Designing a minibinder for an Lrp/AsnC family regulator

An arginine flanked by a proline and an isoleucine marks this site on a bacterial Lrp/AsnC family transcriptional regulator, setting a positive charge beside nonpolar surface. Every structure and binding outcome here is a computed prediction, with no experimental measurement behind it.

Target sequence: MTGIESMVLTTLRDGRLPCAFAFRLAREHNWSAAQVGAEADRLGVRISRCQLGLFGYDCFRQKGLVQQLADIPGDVAISLRAAAVDETIACAALWRIAEEHGLPRIAIACAAETMGLLVSPCQLGCF

Starting 65-residue minibinder: NRFDKFLELLYQKFDIKDEISFELAEEAIDKVLVENEEESEEELEKLIEKRFKSYEKFMKKLLGI

Predicted structure:
């Protein structure tokens, strides 16, 4: 029997479930991202390799892969400010903005970091 | 699986050595596969390489490298 528990446990990399793999499982099995995240949490499986670069990289717990940018494209900055509420912006909103601009998600996360925006919530429920 | 095959292809062809480039490769593959469900493997490889190159070029420009 192939269920959500089995799929999570067979998809681990280095004992963790990469964020991208969690979303692929959700898509392939018609599960929500929240369901996959909740199952990982129930199993004690940590999420790794956040697709925004915010967490899950063993080297730097307090720093992900995001970096300060010298310049932020003006149209990206406008989109980020429009989606932010009280200096906070959802992971899903960053994904939508990346899609709208044809840019990689981590690039949009770097822009948000540079603008001092806090990312919350995580689509998998990590924060 | 097919995703891991494409990832290994990019890894070798572009000598990917850093976590940002790895994440760009994963995103490029994922996006192309979702957008092009009926394409041949050869065509998918071309689309994936093109998108990855575009992502890397943009990211380098943003980071000033």
């Amino acid at each position: 029997m192939t269920g959500i528990e089995s799929m999570v446990l067979t998809t681990l990399r280095d004992g963790r479930l990469p964020c991208a793999f969690a979303f692929r499982l959700a898509r392939e099995h018609n599960w929500s991202a929240a369901q996959v995240g909740a199952e990982a949490d129930r199993l004690g499986v940590r999420i790794s390799r956040c697709q925004l670069g915010l967490f899950g990289y063993d080297c730097f717990r307090q720093k992900g892969l995001v970096q300060q940018l010298a310049d932020i494209p003006g149209d990206v900055a406008i989109s980020l400010r429009a989606a932010a509420v009280d200096e906070t912006i959802a992971c899903a909103a960053l994904w939508r903005i990346a899609e709208e601009h044809g840019l990689p998600r981590i690039a949009i996360a770097c822009a948000a970091e540079t603008m001092g925006l806090l990312v919350s919530p995580c689509q998998l429920g990590c924060f | 699986n097919r995703f891991d095959k494409f990832l290994e292809l990019l890894y070798q062809k572009f000598d990917i050595k850093d976590e940002i480039s790895f994440e760009l490769a994963e995103e490029a593959i994922d996006k192309v596969l979702v957008e092009n469900e009926e394409e041949s493997e050869e065509e998918l490889e071309k689309l994936i390489e093109k998108r990855f190159k575009s992502y890397e070029k943009f990211m380098k420009k943003l980071l000033g490298i």

The binder's second helix runs past that arginine, target Arg105. Its first helix meets target Arg24, and its third covers target Leu103, Pro104 and Ala107. Each variant is compared with the working design, the best so far, and only improvements are carried forward.

Is E27Q expected to strengthen, weaken or preserve binding? Result: weaken, by this estimate. In helix 2, binder Glu27 forms a salt bridge with target Arg105 and hydrogen-bonds to its backbone. Glutamine keeps that hydrogen bond and adds one to target Gln51's backbone, which here apparently cannot repay the lost charge pairing and packing.

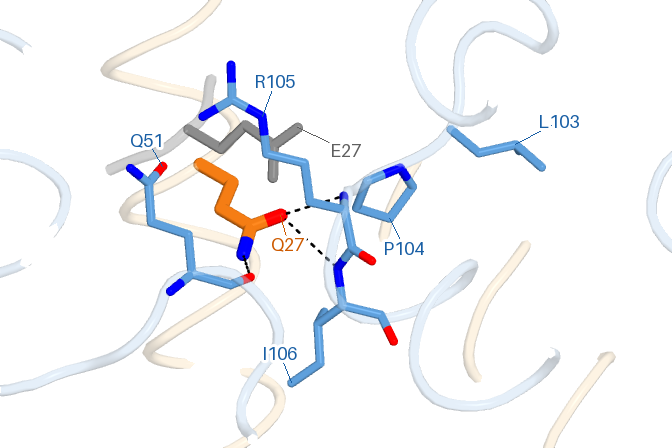
E27Q beside target Gln51 and Arg105, with the old side chain gray, the new one orange and target residues blue. Only one of the repeated predictions is pictured each time, with dashes for its possible hydrogen bonds; the description keeps to bonds found in a majority of the models.

Does L24Q/E27P/K31I make a better, worse or equivalent binder? Result: a far worse predicted binder. No reliable complex emerges. These helix 2 positions previously met target Pro104, Arg105 and Glu99. Proline may disrupt the helix, though its effect is not isolated.

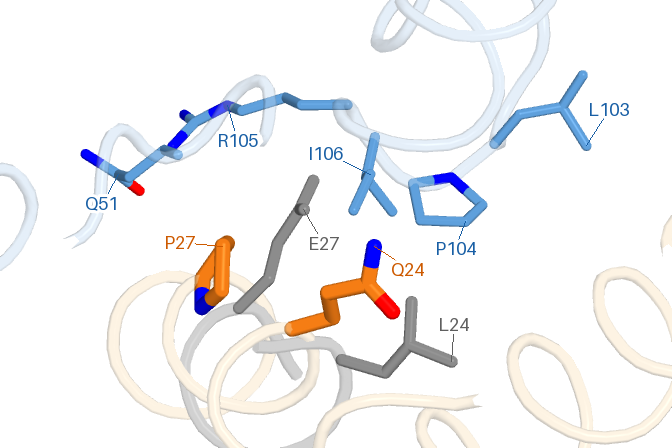
E27P and L24Q overlaid on the earlier pose, near target Pro104 and Arg105.

Would F3P/L24Q/F58Y compromise the binder's hold? Result: yes, severely, in the prediction. The binder cannot be placed with confidence. All three helices have nonpolar residues altered, ones that rested on target Arg24, Pro104 and Leu103, so packing or folding could be responsible.

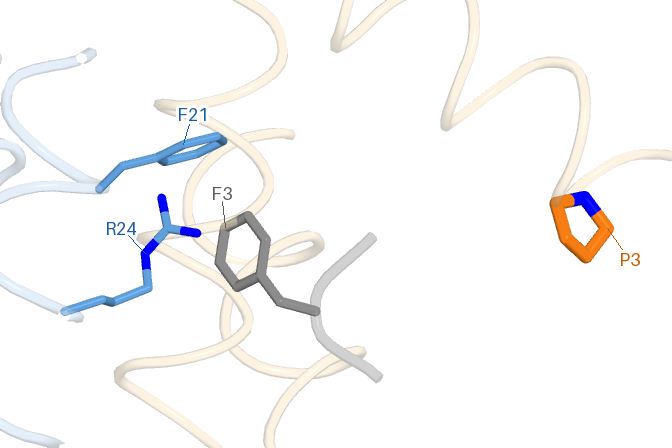
F3P overlaid on the earlier pose, near target Phe21 and Arg24.

Does E19D/E27R compromise recognition of the target? Result: yes, predicted recognition suffers greatly. Binder Asp19 retains the salt bridge to target Arg49, but binder Arg27 now faces target Arg105 with a like charge. Trading attraction for repulsion is a plausible cause.

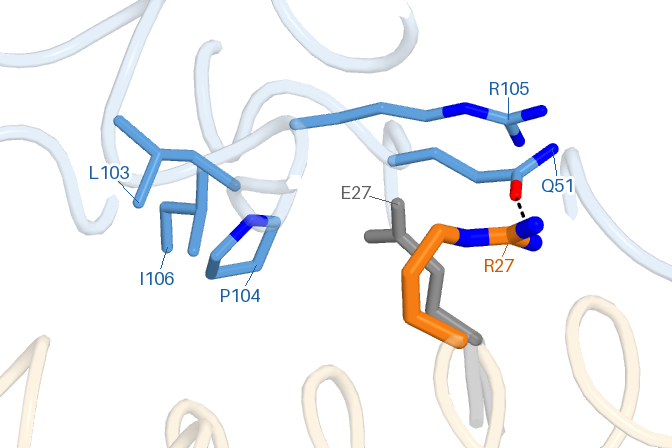
E27R beside target Gln51, Pro104 and Arg105.

Should E23Y/K31N/M59S strengthen, weaken or preserve binding? Result: greatly weaken, by this estimate. The mutations remove the charged partners of target Arg49 and Glu99 and the methionine against target Ala107. Without a dependable structure, the cause stays open.

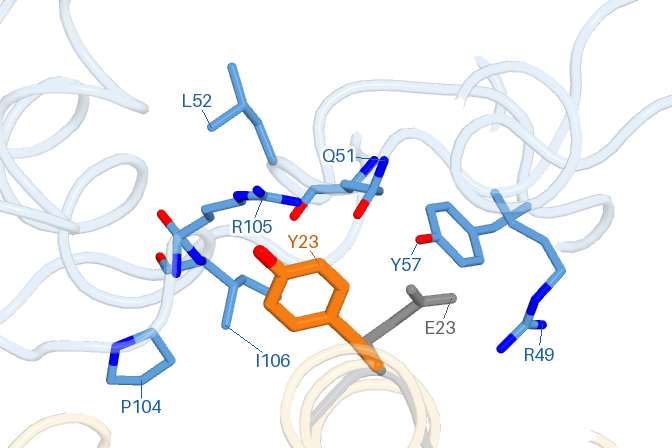
E23Y overlaid on the earlier pose, near target Arg49, Tyr57 and Ile106.

Is E19S/Y55M/L63V better, worse or equivalent? Result: a worse predicted binder. Binder Ser19 exchanges the salt bridge with target Arg49 for a hydrogen bond to target Gln62. In helix 3, Met55 still meets target Pro104, while the shorter Val63 only grazes target Gln67. Several changes may contribute.

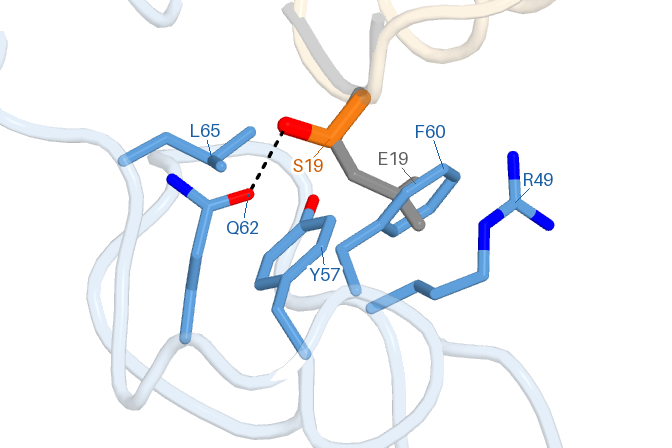
E19S among target Arg49, Tyr57, Gln62 and Leu65.

Would F3M/L24I loosen the hold? Result: unlikely; the modelled hold stays about the same. Binder Met3 still lies against target Arg24, and binder Ile24 against target Pro104, suggesting that similar nonpolar side chains can do these jobs.

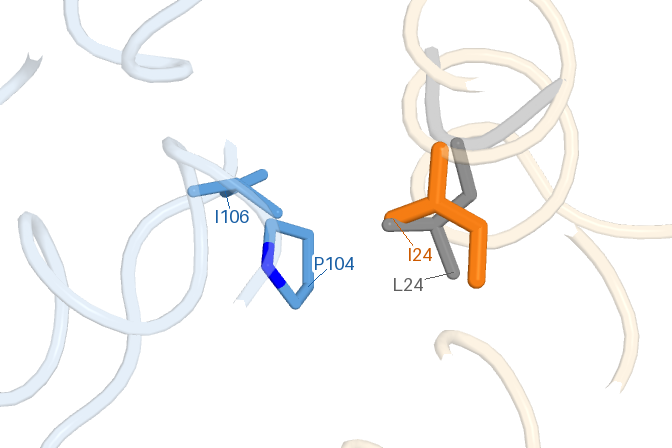
L24I beside target Pro104 and Ile106.

Does I20D/L63V compromise recognition? Result: yes, predicted recognition falls sharply. No trustworthy binding arrangement is found. Binder Ile20 had rested on target Leu65, where a charged aspartate would plausibly be unwelcome, although binder Leu63 is shortened too.

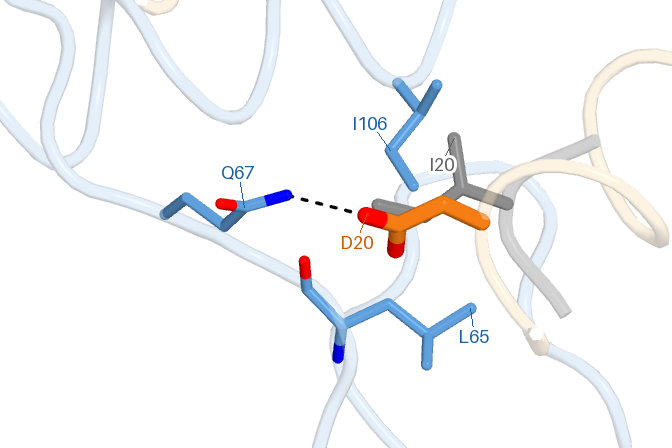
I20D near target Leu65, Gln67 and Ile106.

Does E27L strengthen, weaken or preserve binding? Result: it greatly weakens it, by this estimate. Binder Leu27 fits against target Gln51, Pro104 and Arg105, but offers neither salt bridge nor hydrogen bond. Since glutamine costs less, bonding to the target backbone probably matters.

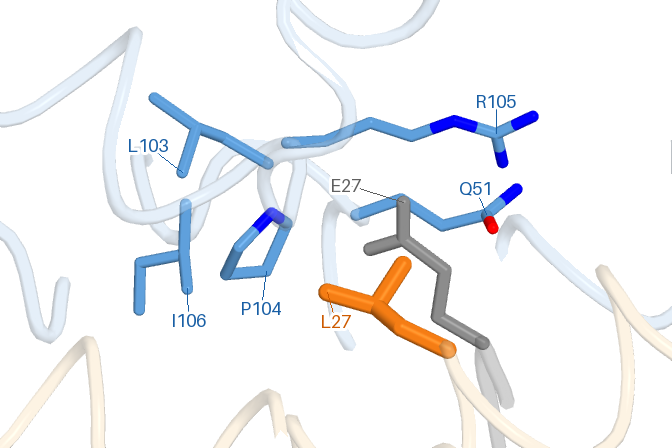
E27L beside target Gln51, Pro104 and Arg105.

Is F3Y better, worse or equivalent? Result: about equivalent in predicted binding. Binder Tyr3 only brushes target Phe21 and Arg24, whereas phenylalanine sat firmly on the arginine. That helix 1 contact seems to tolerate some loosening.

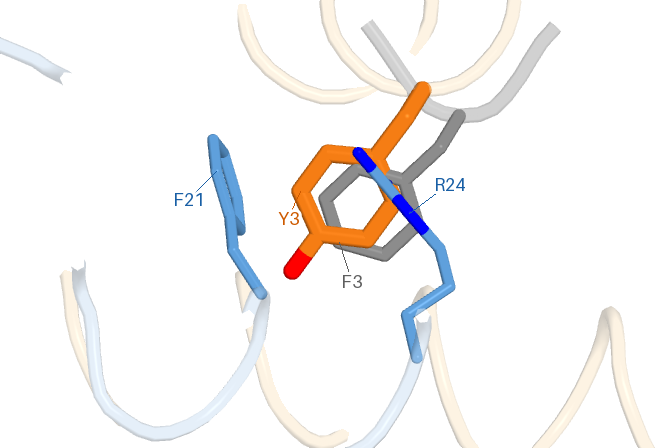
F3Y beside target Phe21 and Arg24.

Would K17E/E27Q/D30E compromise the hold? Result: yes, the modelled hold loosens. Binder loop position 17 makes no lasting contact either way. Binder Gln27 gives up the salt bridge to target Arg105, and binder Glu30 takes it over, abandoning target Arg24 and Arg27. The exchange apparently falls short.

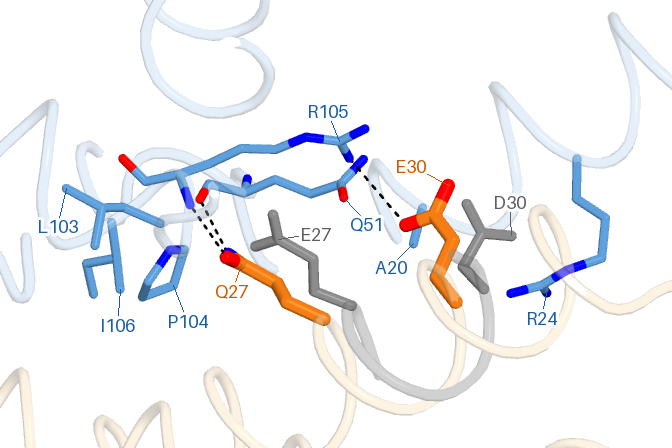
E27Q and D30E near target Arg24, Gln51 and Arg105.

Does E23I compromise recognition? Result: no, predicted recognition improves. In helix 2, binder Glu23 paired with target Arg49 and hydrogen-bonded to target Tyr57. Isoleucine instead nestles among target Tyr57, Leu65 and Ile106, suggesting that this patch prefers nonpolar packing. Binder Glu26 supplies a salt bridge to target Arg49. E23I enters the working design.

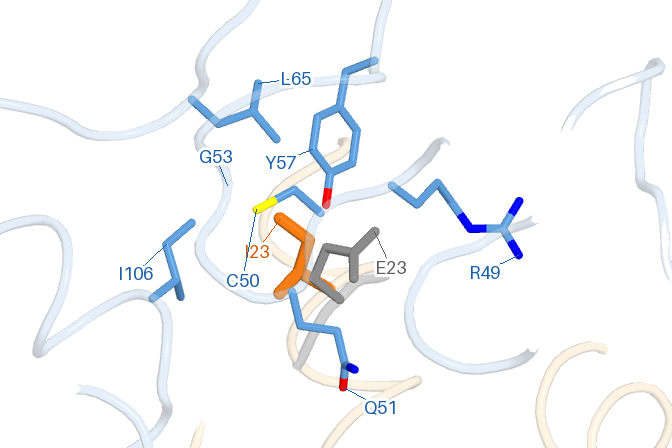
E23I among target Arg49, Tyr57, Leu65 and Ile106.

Should E19M/E26K strengthen, weaken or preserve binding? Result: greatly weaken, by this estimate. Binder Met19 stays on target Leu65 while shifting from target Tyr57 to Phe60. Binder Lys26 replaces the salt bridge to target Arg49 with a like charge, a likely contributor.

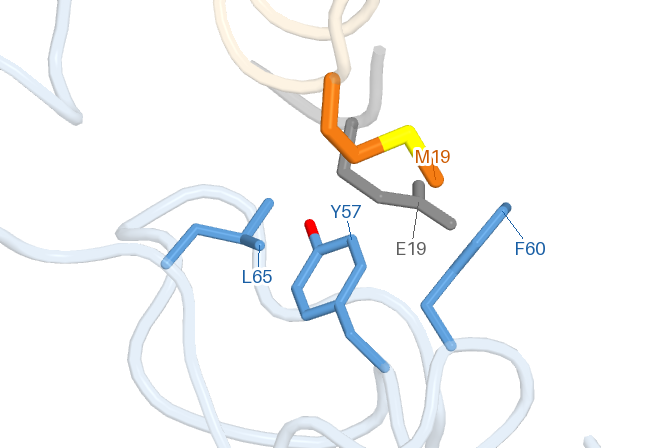
E19M beside target Tyr57, Phe60 and Leu65.

Is E27Q/V34R better, worse or equivalent? Result: a better predicted binder. Binder Gln27 hydrogen-bonds to the backbones of target Gln51 and Arg105, and now to the Gln51 side chain too. Binder Arg34 keeps valine's contact with target Arg27 and gains a salt bridge to target Glu99, despite nearby positive charges. That bridge, or the presence of binder Ile23, may explain why glutamine fares differently this time. Both mutations are kept.

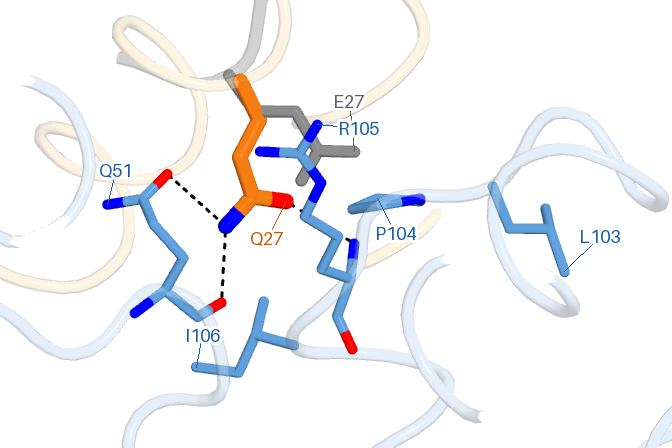
E27Q beside target Gln51, Pro104 and Arg105.

Would N1S loosen the hold? Result: unlikely; the predicted hold is about unchanged. The binder's terminal Asn1 scarcely reaches target Arg24 and Glu28, and serine merely skims the arginine, so little seems to be at stake.

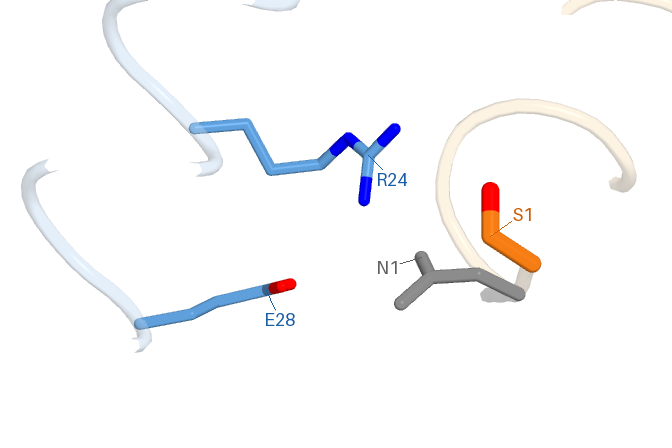
N1S near target Arg24 and Glu28.

Does F3H/D4S compromise recognition? Result: yes, predicted recognition declines. Binder His3 loses most of phenylalanine's contact with target Phe21 and Arg24, while binder Ser4 drops the salt bridge to target Arg13. Either loss could loosen helix 1.

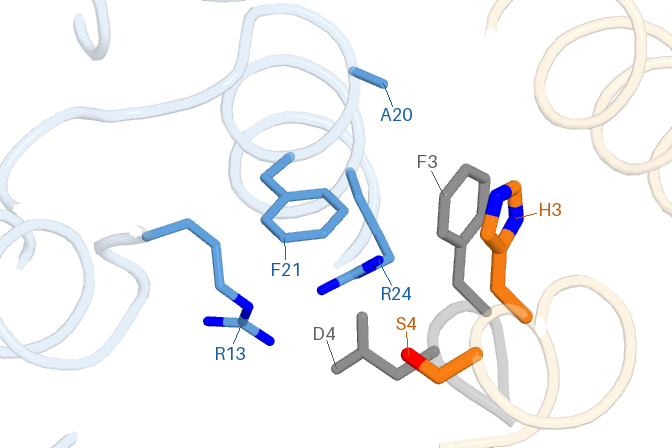
F3H and D4S near target Arg13, Phe21 and Arg24.

Does D4E/I20L/F22K strengthen, weaken or preserve binding? Result: it strengthens it, by this estimate. The longer binder Glu4 keeps the bridge to target Arg13 and also reaches target Phe21. Binder Leu20 shifts from target Leu65 to Ile106, while binder Ile23 regains contact with that leucine. Binder Lys22 still lies against target Arg49 despite their like charges. Better packing may outweigh the repulsion, and all three mutations are kept.

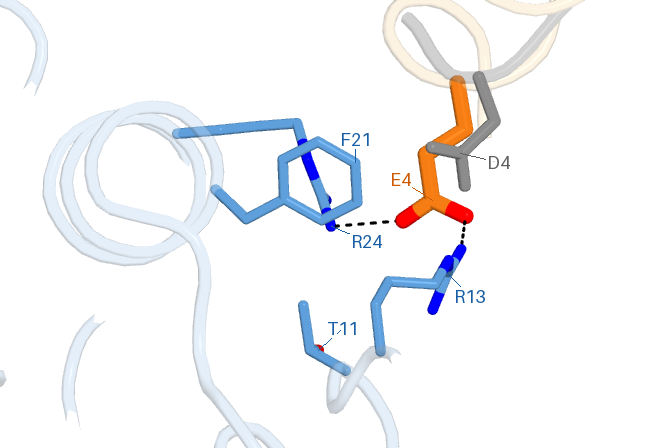
D4E beside target Arg13 and Phe21.

Is Q27F/D30N better, worse or equivalent? Result: a far worse predicted binder. Binder Phe27 touches target Gln51 and Arg105 without glutamine's hydrogen bonds, echoing the leucine variant. Binder Asn30 also loses the salt bridge that aspartate by now makes with target Arg105. Both losses probably matter.

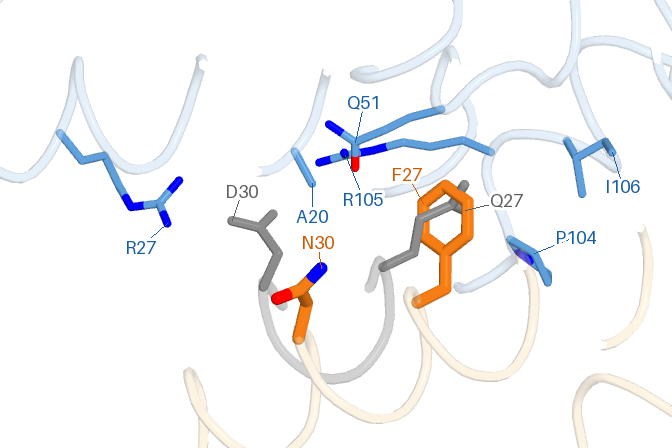
Q27F and D30N near target Arg27, Gln51 and Arg105.

Would N1W/L62F/L63T compromise the hold? Result: yes, the modelled hold weakens. Binder Trp1 spreads over target Thr11, Phe21, Arg24 and Glu28, and binder Phe62 and Thr63 retain their partners. Binder Glu4 leaves target Phe21 and binder Ile23 leaves target Leu65, but the contacts do not clearly explain the decline.

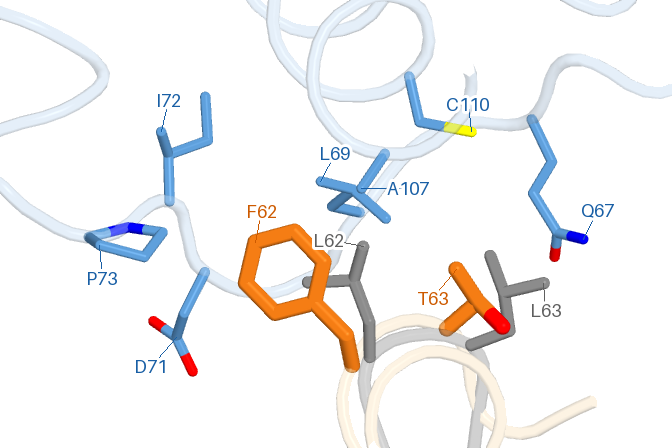
L62F and L63T near target Gln67, Leu69, Pro73 and Ala107.

The best design overall carries D4E/I20L/F22K/E23I/E27Q/V34R. Its interface is confidently modelled, and it is predicted to bind far better than the start.

Final sequence: NRFEKFLELLYQKFDIKDELSKILAEQAIDKVLRENEEESEEELEKLIEKRFKSYEKFMKKLLGI

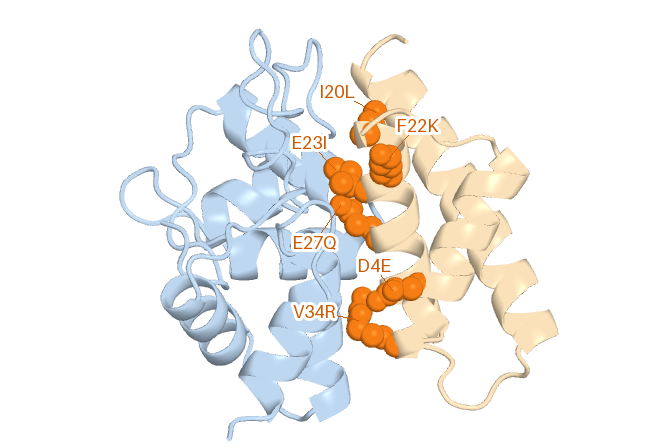
The final complex, with the target pale blue, the binder pale orange and side chains that differ from the start as orange spheres.

The predictions favor a binder whose second helix combines nonpolar packing with well-placed polar groups. That means aliphatic side chains at binder positions 20, 23 and 24, facing target Tyr57, Leu65, Pro104 and Ile106. Position 27 wants a hydrogen-bonding partner for the backbone of target Arg105: glutamate in the starting context, or glutamine alongside binder Ile23 and Arg34. Acids at binder positions 4, 26 and 30 meet target Arg13, Arg49 and Arg105, while bases at 31 and 34 meet target Glu99.

Around this core, the predictions favor a large, mostly nonpolar residue at binder position 3 and a hydrophobic face on helix 3 at positions 55, 58, 59 and 62. They argue most directly against a nonpolar side chain at position 27. With less certainty, because the mutations come in groups, they also discourage positive charge at 26 or 27, an acid at 20, and proline within the contacting helices.